Mutations in a minibinder against plant SNARE 13

A phenylalanine on a helix of the target, Novel plant SNARE 13 isoform X3 from Mesangiospermae, lay where the first and third helices of a 63-residue minibinder met its surface. All structures and outcomes described here were predicted by computation, and none was measured in an experiment.

Target sequence: MATSLQMSPQVEQILGEIRDNFRFLANGFQRLDKIKDSNRQSKQLEELKDKMVECKRLIKEFDREIKDEEGKNPPEVNKQLNDEKQSMVSVTVPRWKGKKVRRTNKSLTSFYK

Starting binder sequence: MEELFYTAIDGLLRSGRSSPRDMRRAFRKVRRVTREFESGEIPPERYARSLLRIALEAMDTFV

This is the structural model for those sequences.
Amino acid sequence: MATSLQMSPQVEQILGEIRDNFRFLANGFQRLDKIKDSNRQSKQLEELKDKMVECKRLIKEFDREIKDEEGKNPPEVNKQLNDEKQSMVSVTVPRWKGKKVRRTNKSLTSFYK
Amino acid sequence: MEELFYTAIDGLLRSGRSSPRDMRRAFRKVRRVTREFESGEIPPERYARSLLRIALEAMDTFV
Repeated sequence: MATSLQMSPQVEQILGEIRDNFRFLANGFQRLDKIKDSNRQSKQLEELKDKMVECKRLIKEFDREIKDEEGKNPPEVNKQLNDEKQSMVSVTVPRWKGKKVRRTNKSLTSFYK
Repeated sequence: MEELFYTAIDGLLRSGRSSPRDMRRAFRKVRRVTREFESGEIPPERYARSLLRIALEAMDTFV
């Protein structure tokens, strides 16, 4: 139960940092769309690039930590991962472009199936 | 996690700083992994890991 539903505190901390980075990126790209001044646009881009470098480092660290934990606590530890599907499902809904995807649901499905 | 991932990737793609080819490839991978997760073929941890690797690849193409 615990280990497959719970990741270690270290892994959860890394995920939290990744989550914060994604939020920063989402907000930053939204601001970027509104910036018309070339200098301000370049500044925003540099901040986004710096955040992406940090995010990439965190993702690699996450992958390494997951492998290390699987090695320490072999396969049986992960049996309860299925219970976490609930929380994951709750975040898949936004779809990729808000809801305009609805009218193109079929085309997006055929587009990227 | 997935909602923030989608929002960030959507922002990345809307910026016009990633090629349309890389965008379609990323969407295809996300769709495939999401389908596997929703069908129960992969656990949530592996789903999260896959989404993060897709994000990593998308960020590598950002100009």

That phenylalanine, target F22, touched binder M1, F5, L52 and A55. The binder's first helix continued past target A26, F29 and D33, while its third followed the stretch from target L45 to K67. Its second helix reached target V89, W96, F111 and Y112. Each trial mutated the working design, meaning the best design so far, and was compared with it.

Trial 1. L4F, M59Q and V63A together scored below the starting design. Binder L4 had rested against target R23, binder M59 against target M52, C55 and K56, and the terminal V63 had made a backbone hydrogen bond to target K49. The variant could not be placed reliably on the target. A polar glutamine may have suited the largely nonpolar surroundings of position 59 poorly, but its effect was not isolated.

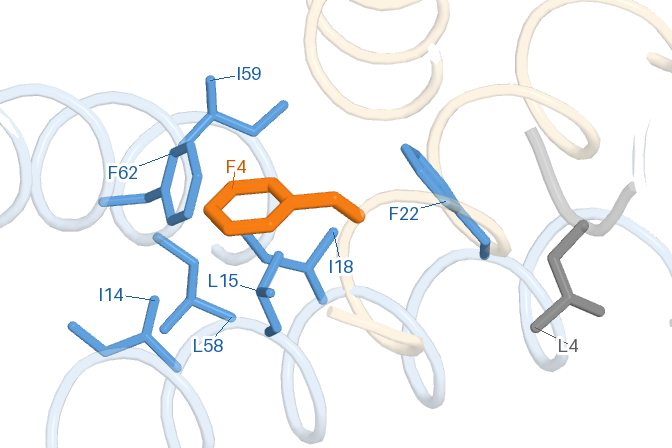
L4F overlaid on the earlier pose, with the old side chain in gray, the new one in orange and target residues, including L15, I18 and F22, in blue. Here and below, any dashes link polar atoms that lie close in one sampled model; the text counts only contacts that most of the models share.

Trial 2. L12F with R49S gave a predicted loss. On the first helix, L12 had contacted target F29 and M52. On the third, R49 had lain along target F62, I66 and the similarly charged K67, forming a salt bridge with D63. The new contacts were uncertain, although serine offers neither the reach nor the charge of arginine, and phenylalanine may have crowded position 12.

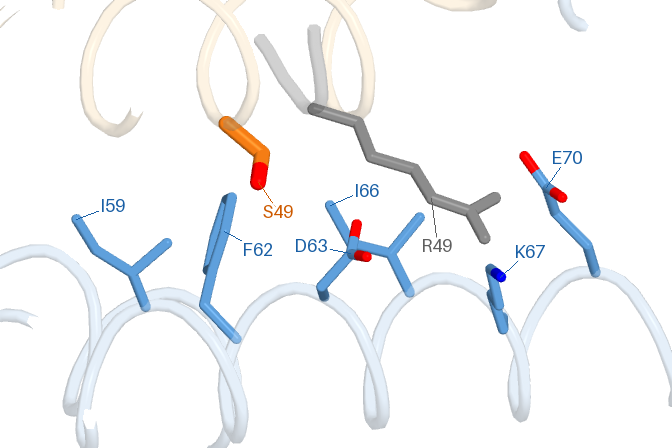
R49S with target F62, D63, I66, K67 and E70.

Trial 3. The first-helix pair D10W and L12K scored below the working design. Binder D10 had held no stable contact, whereas L12 had sat against target F29 and M52. No dependable binding arrangement emerged. Placing a charged lysine beside those hydrophobic side chains was a plausible cost, though the bulky tryptophan could also have contributed.

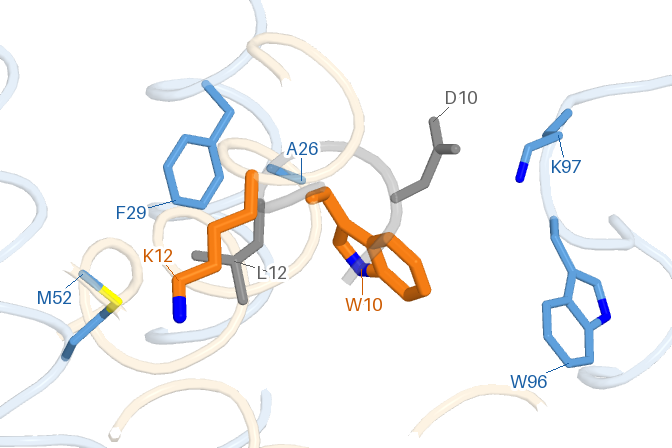
D10W and L12K overlaid on the earlier pose, near target A26, F29, M52 and W96.

Trial 4. Combining E2R, L4M and G11L produced a large predicted loss. Among these first-helix residues, E2 had no regular partner, L4 met target R23, and G11 only grazed target F29. The variant's placement was unresolved. Leucine may have demanded more room than glycine had left beside the ring, but the mutations could not be judged separately.

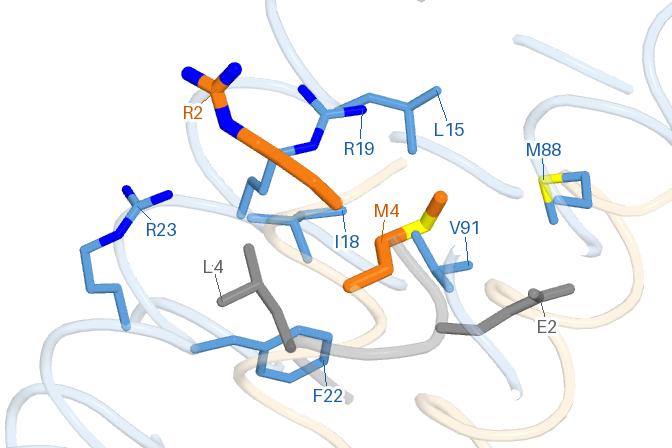
L4M and E2R overlaid on the earlier pose, with target L15, R19, F22 and R23.

Trial 5. P43S and L52G led to a predicted loss. The loop residue P43 had made no lasting contact, but third-helix L52 had nestled among target I18, F22, I59 and F62. Glycine has no side chain to cover that hydrophobic patch and also tends to weaken helices. Either effect could explain why the complex was no longer modelled with confidence.

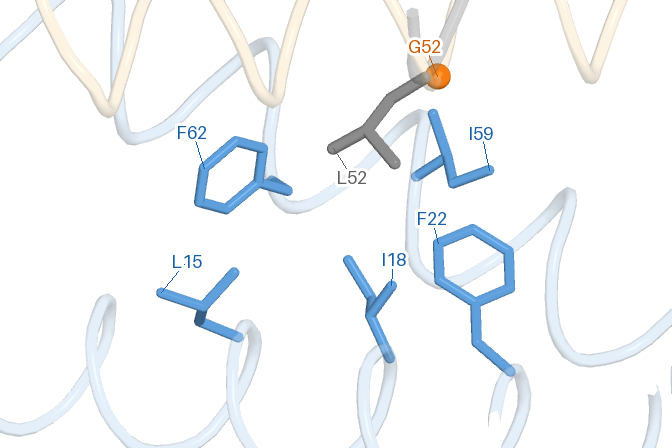
L52G amid target L15, I18, F22, I59 and F62.

Trial 6. With G40Y and L56N, the binder scored far below the working design. G40 lay in a loop without a consistent target partner, while third-helix L56 had leaned on target K56, I59 and K60. No trustworthy pose was obtained. Asparagine was probably a poor substitute against isoleucine and the lysines' hydrocarbon stems, and losing glycine may have strained the loop.

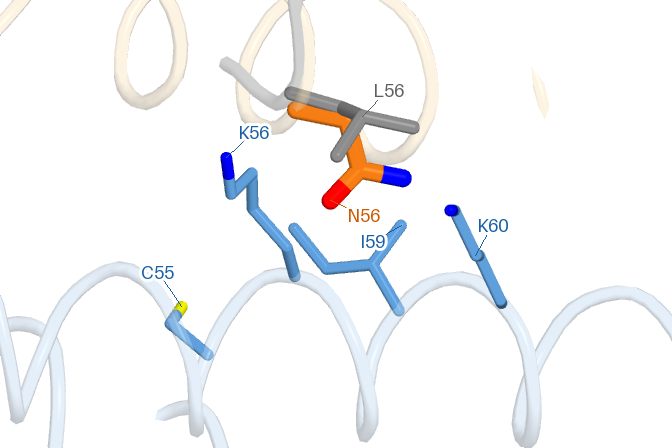
L56N overlaid on the earlier pose, beside target C55, K56, I59 and K60.

Trial 7. E45F, R49A and R53S, all on the third helix, brought a predicted loss. E45 had touched target M7, and both arginines had formed salt bridges with target D63. Alanine and serine could not keep that charge pairing, nor was alanine likely to cover target F62 and I66 as R49 had. These were possible causes only, since the variant's position remained uncertain.

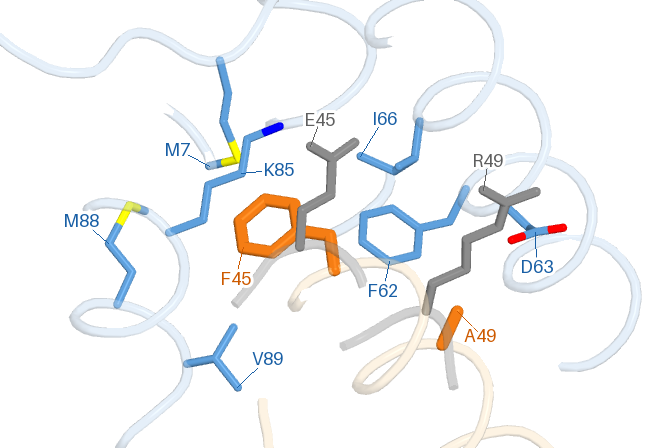
E45F and R49A with target M7, F62, D63 and I66.

Trial 8. The variant carrying E2W, R24M and R28L scored far below the working design. Of the original residues, only second-helix R24 had a steady partner, target F111. The variant had no reliable pose, and the old contacts did little to explain the size of the drop.

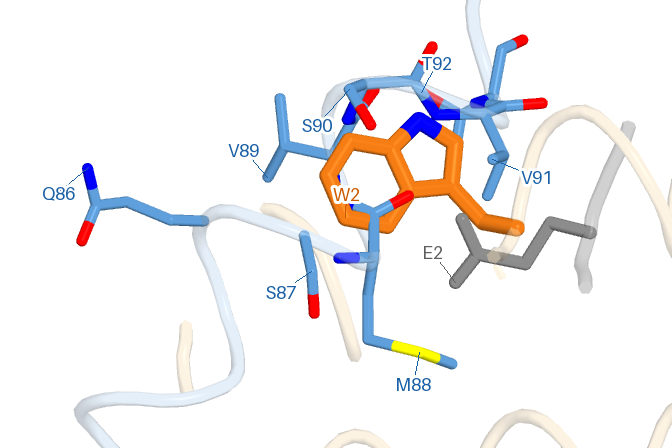
E2W overlaid on the earlier pose, alongside target Q86 through T92.

Trial 9. R24I plus M59L resulted in a predicted loss. Binder R24 had met target F111, and binder M59 had fitted against target M52, C55 and K56. New contacts could not be assigned. Leucine preserved hydrophobic character, so the flexible, unbranched shape of methionine may have mattered, although R24I could equally have been responsible.

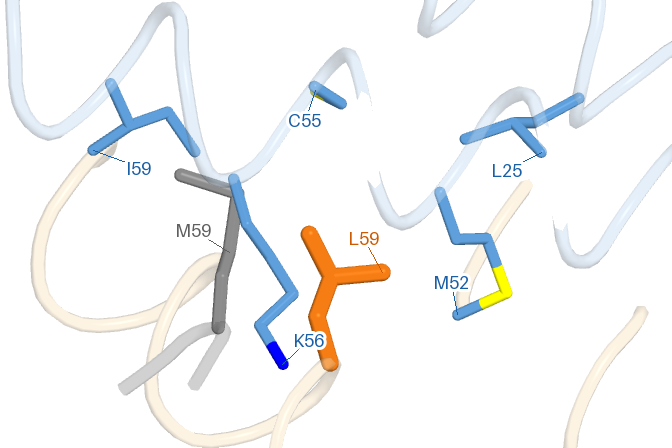
M59L near target L25, M52, C55, K56 and I59.

Trial 10. G11V, L12F and F37I caused a large predicted loss, leaving the starting sequence as the working design. G11 had brushed target F29, L12 had contacted target F29 and M52, and second-helix F37 had touched target V89. Enlarging adjacent residues that faced the same ring may have obstructed the first helix, though there was no dependable structure to confirm this.

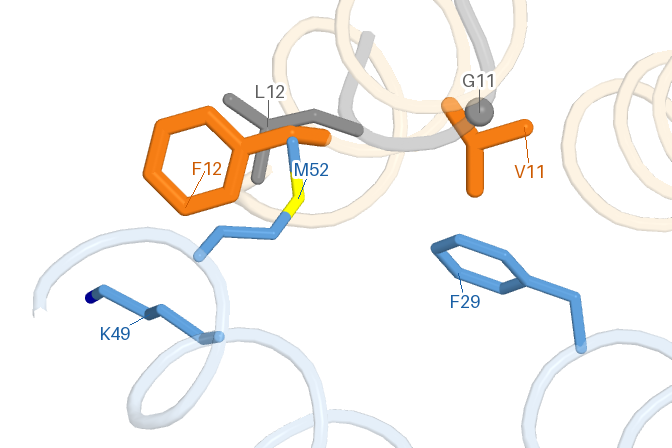
L12F and G11V beside target F29, K49 and M52.

Trial 11. S15T alone scored far above the working design and was carried forward. Like serine, threonine at this first-helix position lay against target F29, and its extra methyl group probably fitted the aromatic surface more closely. The binder also shifted, bringing its M1 against target R19 and its M59 against target F22. The benefit may therefore have come partly from reseating the wider interface.

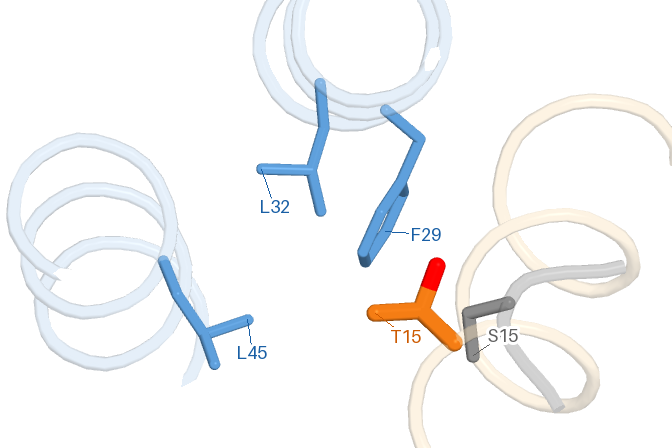
S15T with target F29, L32 and L45, the old binder overlaid on the new pose.

Trial 12. L12E on its own scored far below the new working design. Leucine had contacted target F29 and M52, whereas the glutamate variant could not be positioned with any certainty. Burying a carboxylate against nonpolar side chains is costly. Together with the earlier lysine variant, this suggested that the patch was ill suited to charge of either sign.

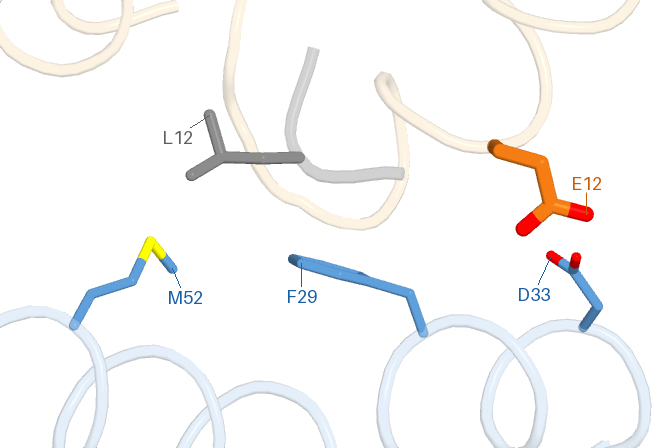
L12E overlaid on the earlier pose, near target F29, D33 and M52.

Trial 13. L4E and Y6K yielded a predicted gain, and both were kept. L4 had touched target R19 and R23, and E4 retained the R23 contact, while position 6 had no steady partner before or after. As the pose moved, binder R49 gained a salt bridge with target E70, binder R53 lost its bridge with target D63, and binder M59 left target F22. A polar, acidic residue plausibly suited the nearby arginines, but its share of the gain was not isolated.

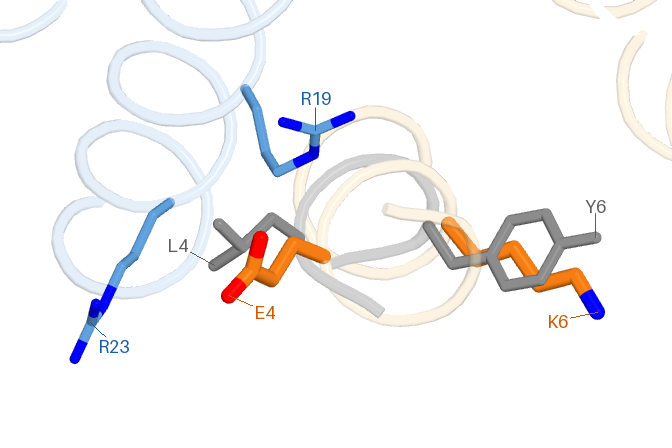
L4E and Y6K with target R19 and R23, the old binder overlaid on the new pose.

Trial 14. Pairing G11A with R46E gave a large predicted loss. Alanine pressed against target F29, which glycine had only skimmed, and third-helix position 46 had no stable contact in either form. The binder shifted so that its E4 met target F22, while its P44 touched target K85 and its E45 formed a salt bridge there. These added contacts did not account for the loss.

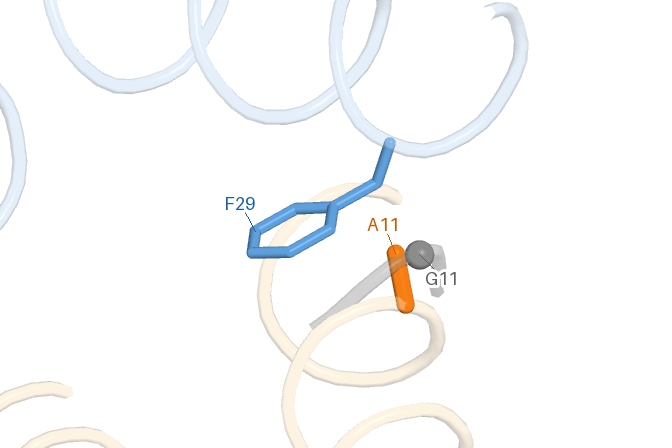
G11A beside target F29.

Trial 15. The loop mutation P43L scored below the working design. Leucine reached target K85, where proline had made no regular contact. In the altered pose, binder E45 met target I66, and binder R49 moved away from the positive charge of target K67. Those changes looked favorable and left the result unexplained, although proline's rigidity may have helped set up the third helix.

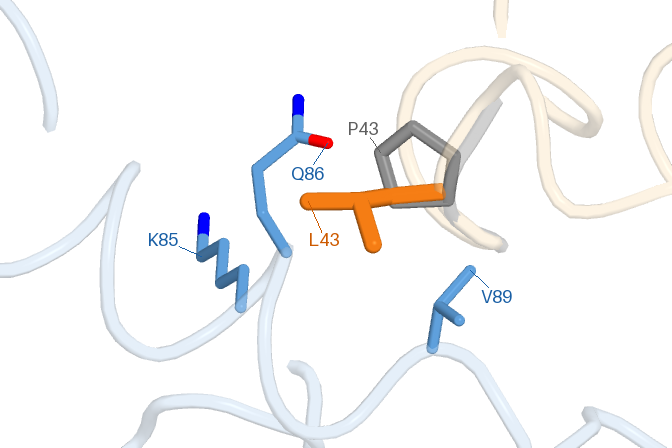
P43L with target K85, Q86 and V89, the old binder overlaid on the new pose.

Trial 16. G11A by itself produced a predicted loss. Alanine again made fuller contact with target F29 and the pose shifted, with binder E45 gaining a salt bridge to target K85 and binder R14 losing its bridge to target D33. Even a methyl group appeared to disturb the helix's seating, consistent with the leucine and valine variants. The larger loss in trial 14 suggested that R46E had added a cost there.

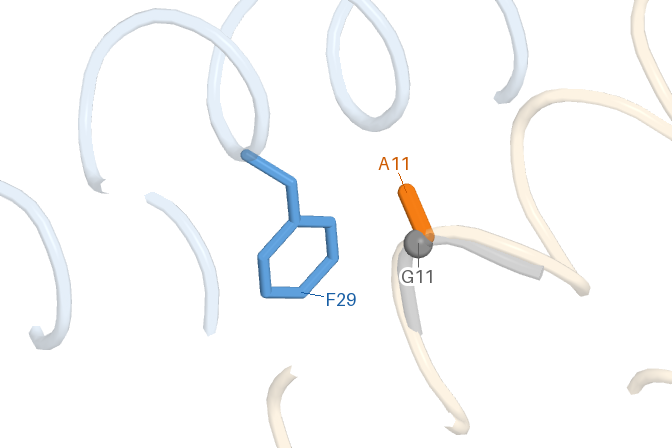
G11A with target F29, the old binder overlaid on the new pose.

Trial 17. T7N, E45R and A48H together scored above the working design and became part of it. Where E45 had touched target M7, arginine lay along target I66 and L81 and formed a salt bridge with E69. H48 kept alanine's contact with target L15 and also reached M7, while N7 gave up threonine's contacts with target A26 and Q30. In the shifted pose, binder R49 gained a hydrogen bond to target N82 and drew away from K67. The longer third-helix side chains offered a likely explanation, though no mutation was tested alone.

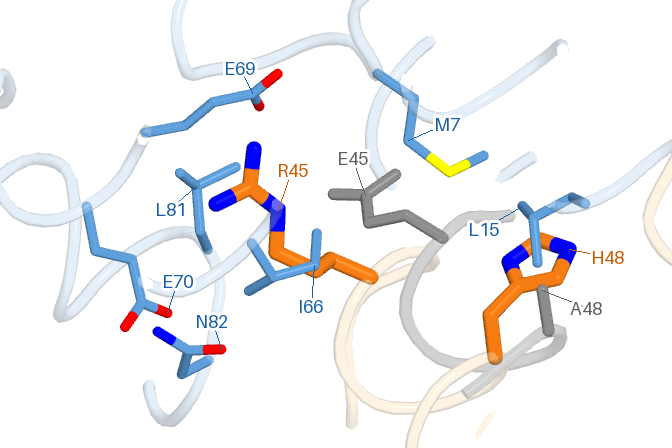
E45R and A48H with target M7, L15, I66, E69 and L81.

Trial 18. E4Q with L12I registered a predicted gain, and both were retained. In the working design, E4 had by then formed a salt bridge with target R19, and L12 had moved to target F22 and L25. Glutamine instead rested against target R23, and isoleucine returned position 12 to target F29 and M52. Binder F62 also picked up target L45. Hydrophobic packing around F29 may have outweighed the lost salt bridge, but either mutation could have driven the gain.

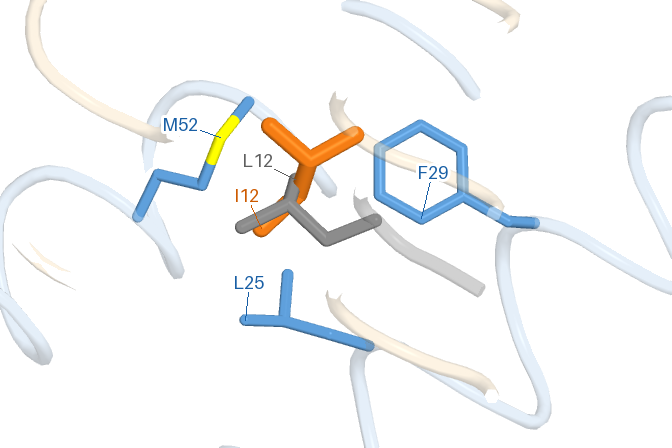
L12I with target L25, F29 and M52, the old binder overlaid on the new pose.

The design from trial 18 was the best overall. It carried L4Q, Y6K, T7N, L12I, S15T, E45R and A48H, scored far above the start and had a confidently predicted interface. Its N7 now touched target A26, and its second helix no longer made steady target contacts.

Final binder sequence: MEEQFKNAIDGILRTGRSSPRDMRRAFRKVRRVTREFESGEIPPRRYHRSLLRIALEAMDTFV

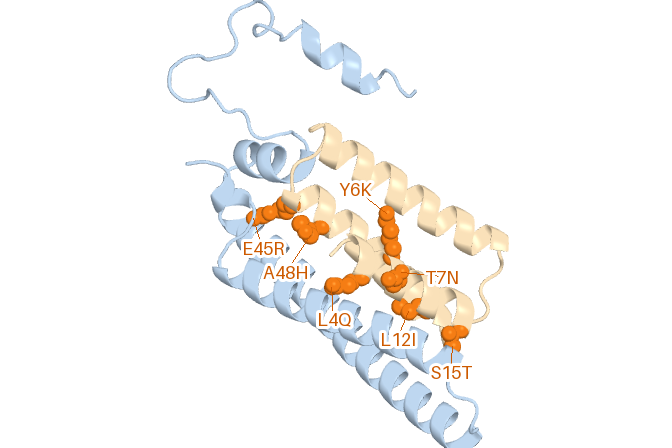
The final complex, with the target in pale blue, the binder in pale orange and side chains that differ from the start as orange spheres.

The predictions favored a binder that covered target F22 and F29 with closely fitting, mostly nonpolar side chains. Binder F5, A8, L52 and A55 surrounded F22, with L52 also reaching target I18, I59 and F62. Binder L56 and M59 extended this strip toward target M52. Around target F29, the preferred binder residues were glycine at 11, an aliphatic residue such as isoleucine at 12 and threonine at 15, alongside the unchanged phenylalanine at 62. S15T was the only mutation shown to give a predicted gain by itself.

At the edges, the predictions favored polar residues and complementary charges. Binder R14 paired with target D33, binder D60 with target K56, binder R45 with target E69, and binder R49 with target D63 and E70. Glutamine at 4 and histidine at 48 also fitted, although they, like R45, were supported only in combination. The clearest things to avoid were glutamate at 12, a side chain at 11 and leucine in place of P43. Combined mutations also argued, less directly, against lysine or phenylalanine at 12, an acid at 46, replacing M59, and small or polar substitutes for R49, L52 and L56.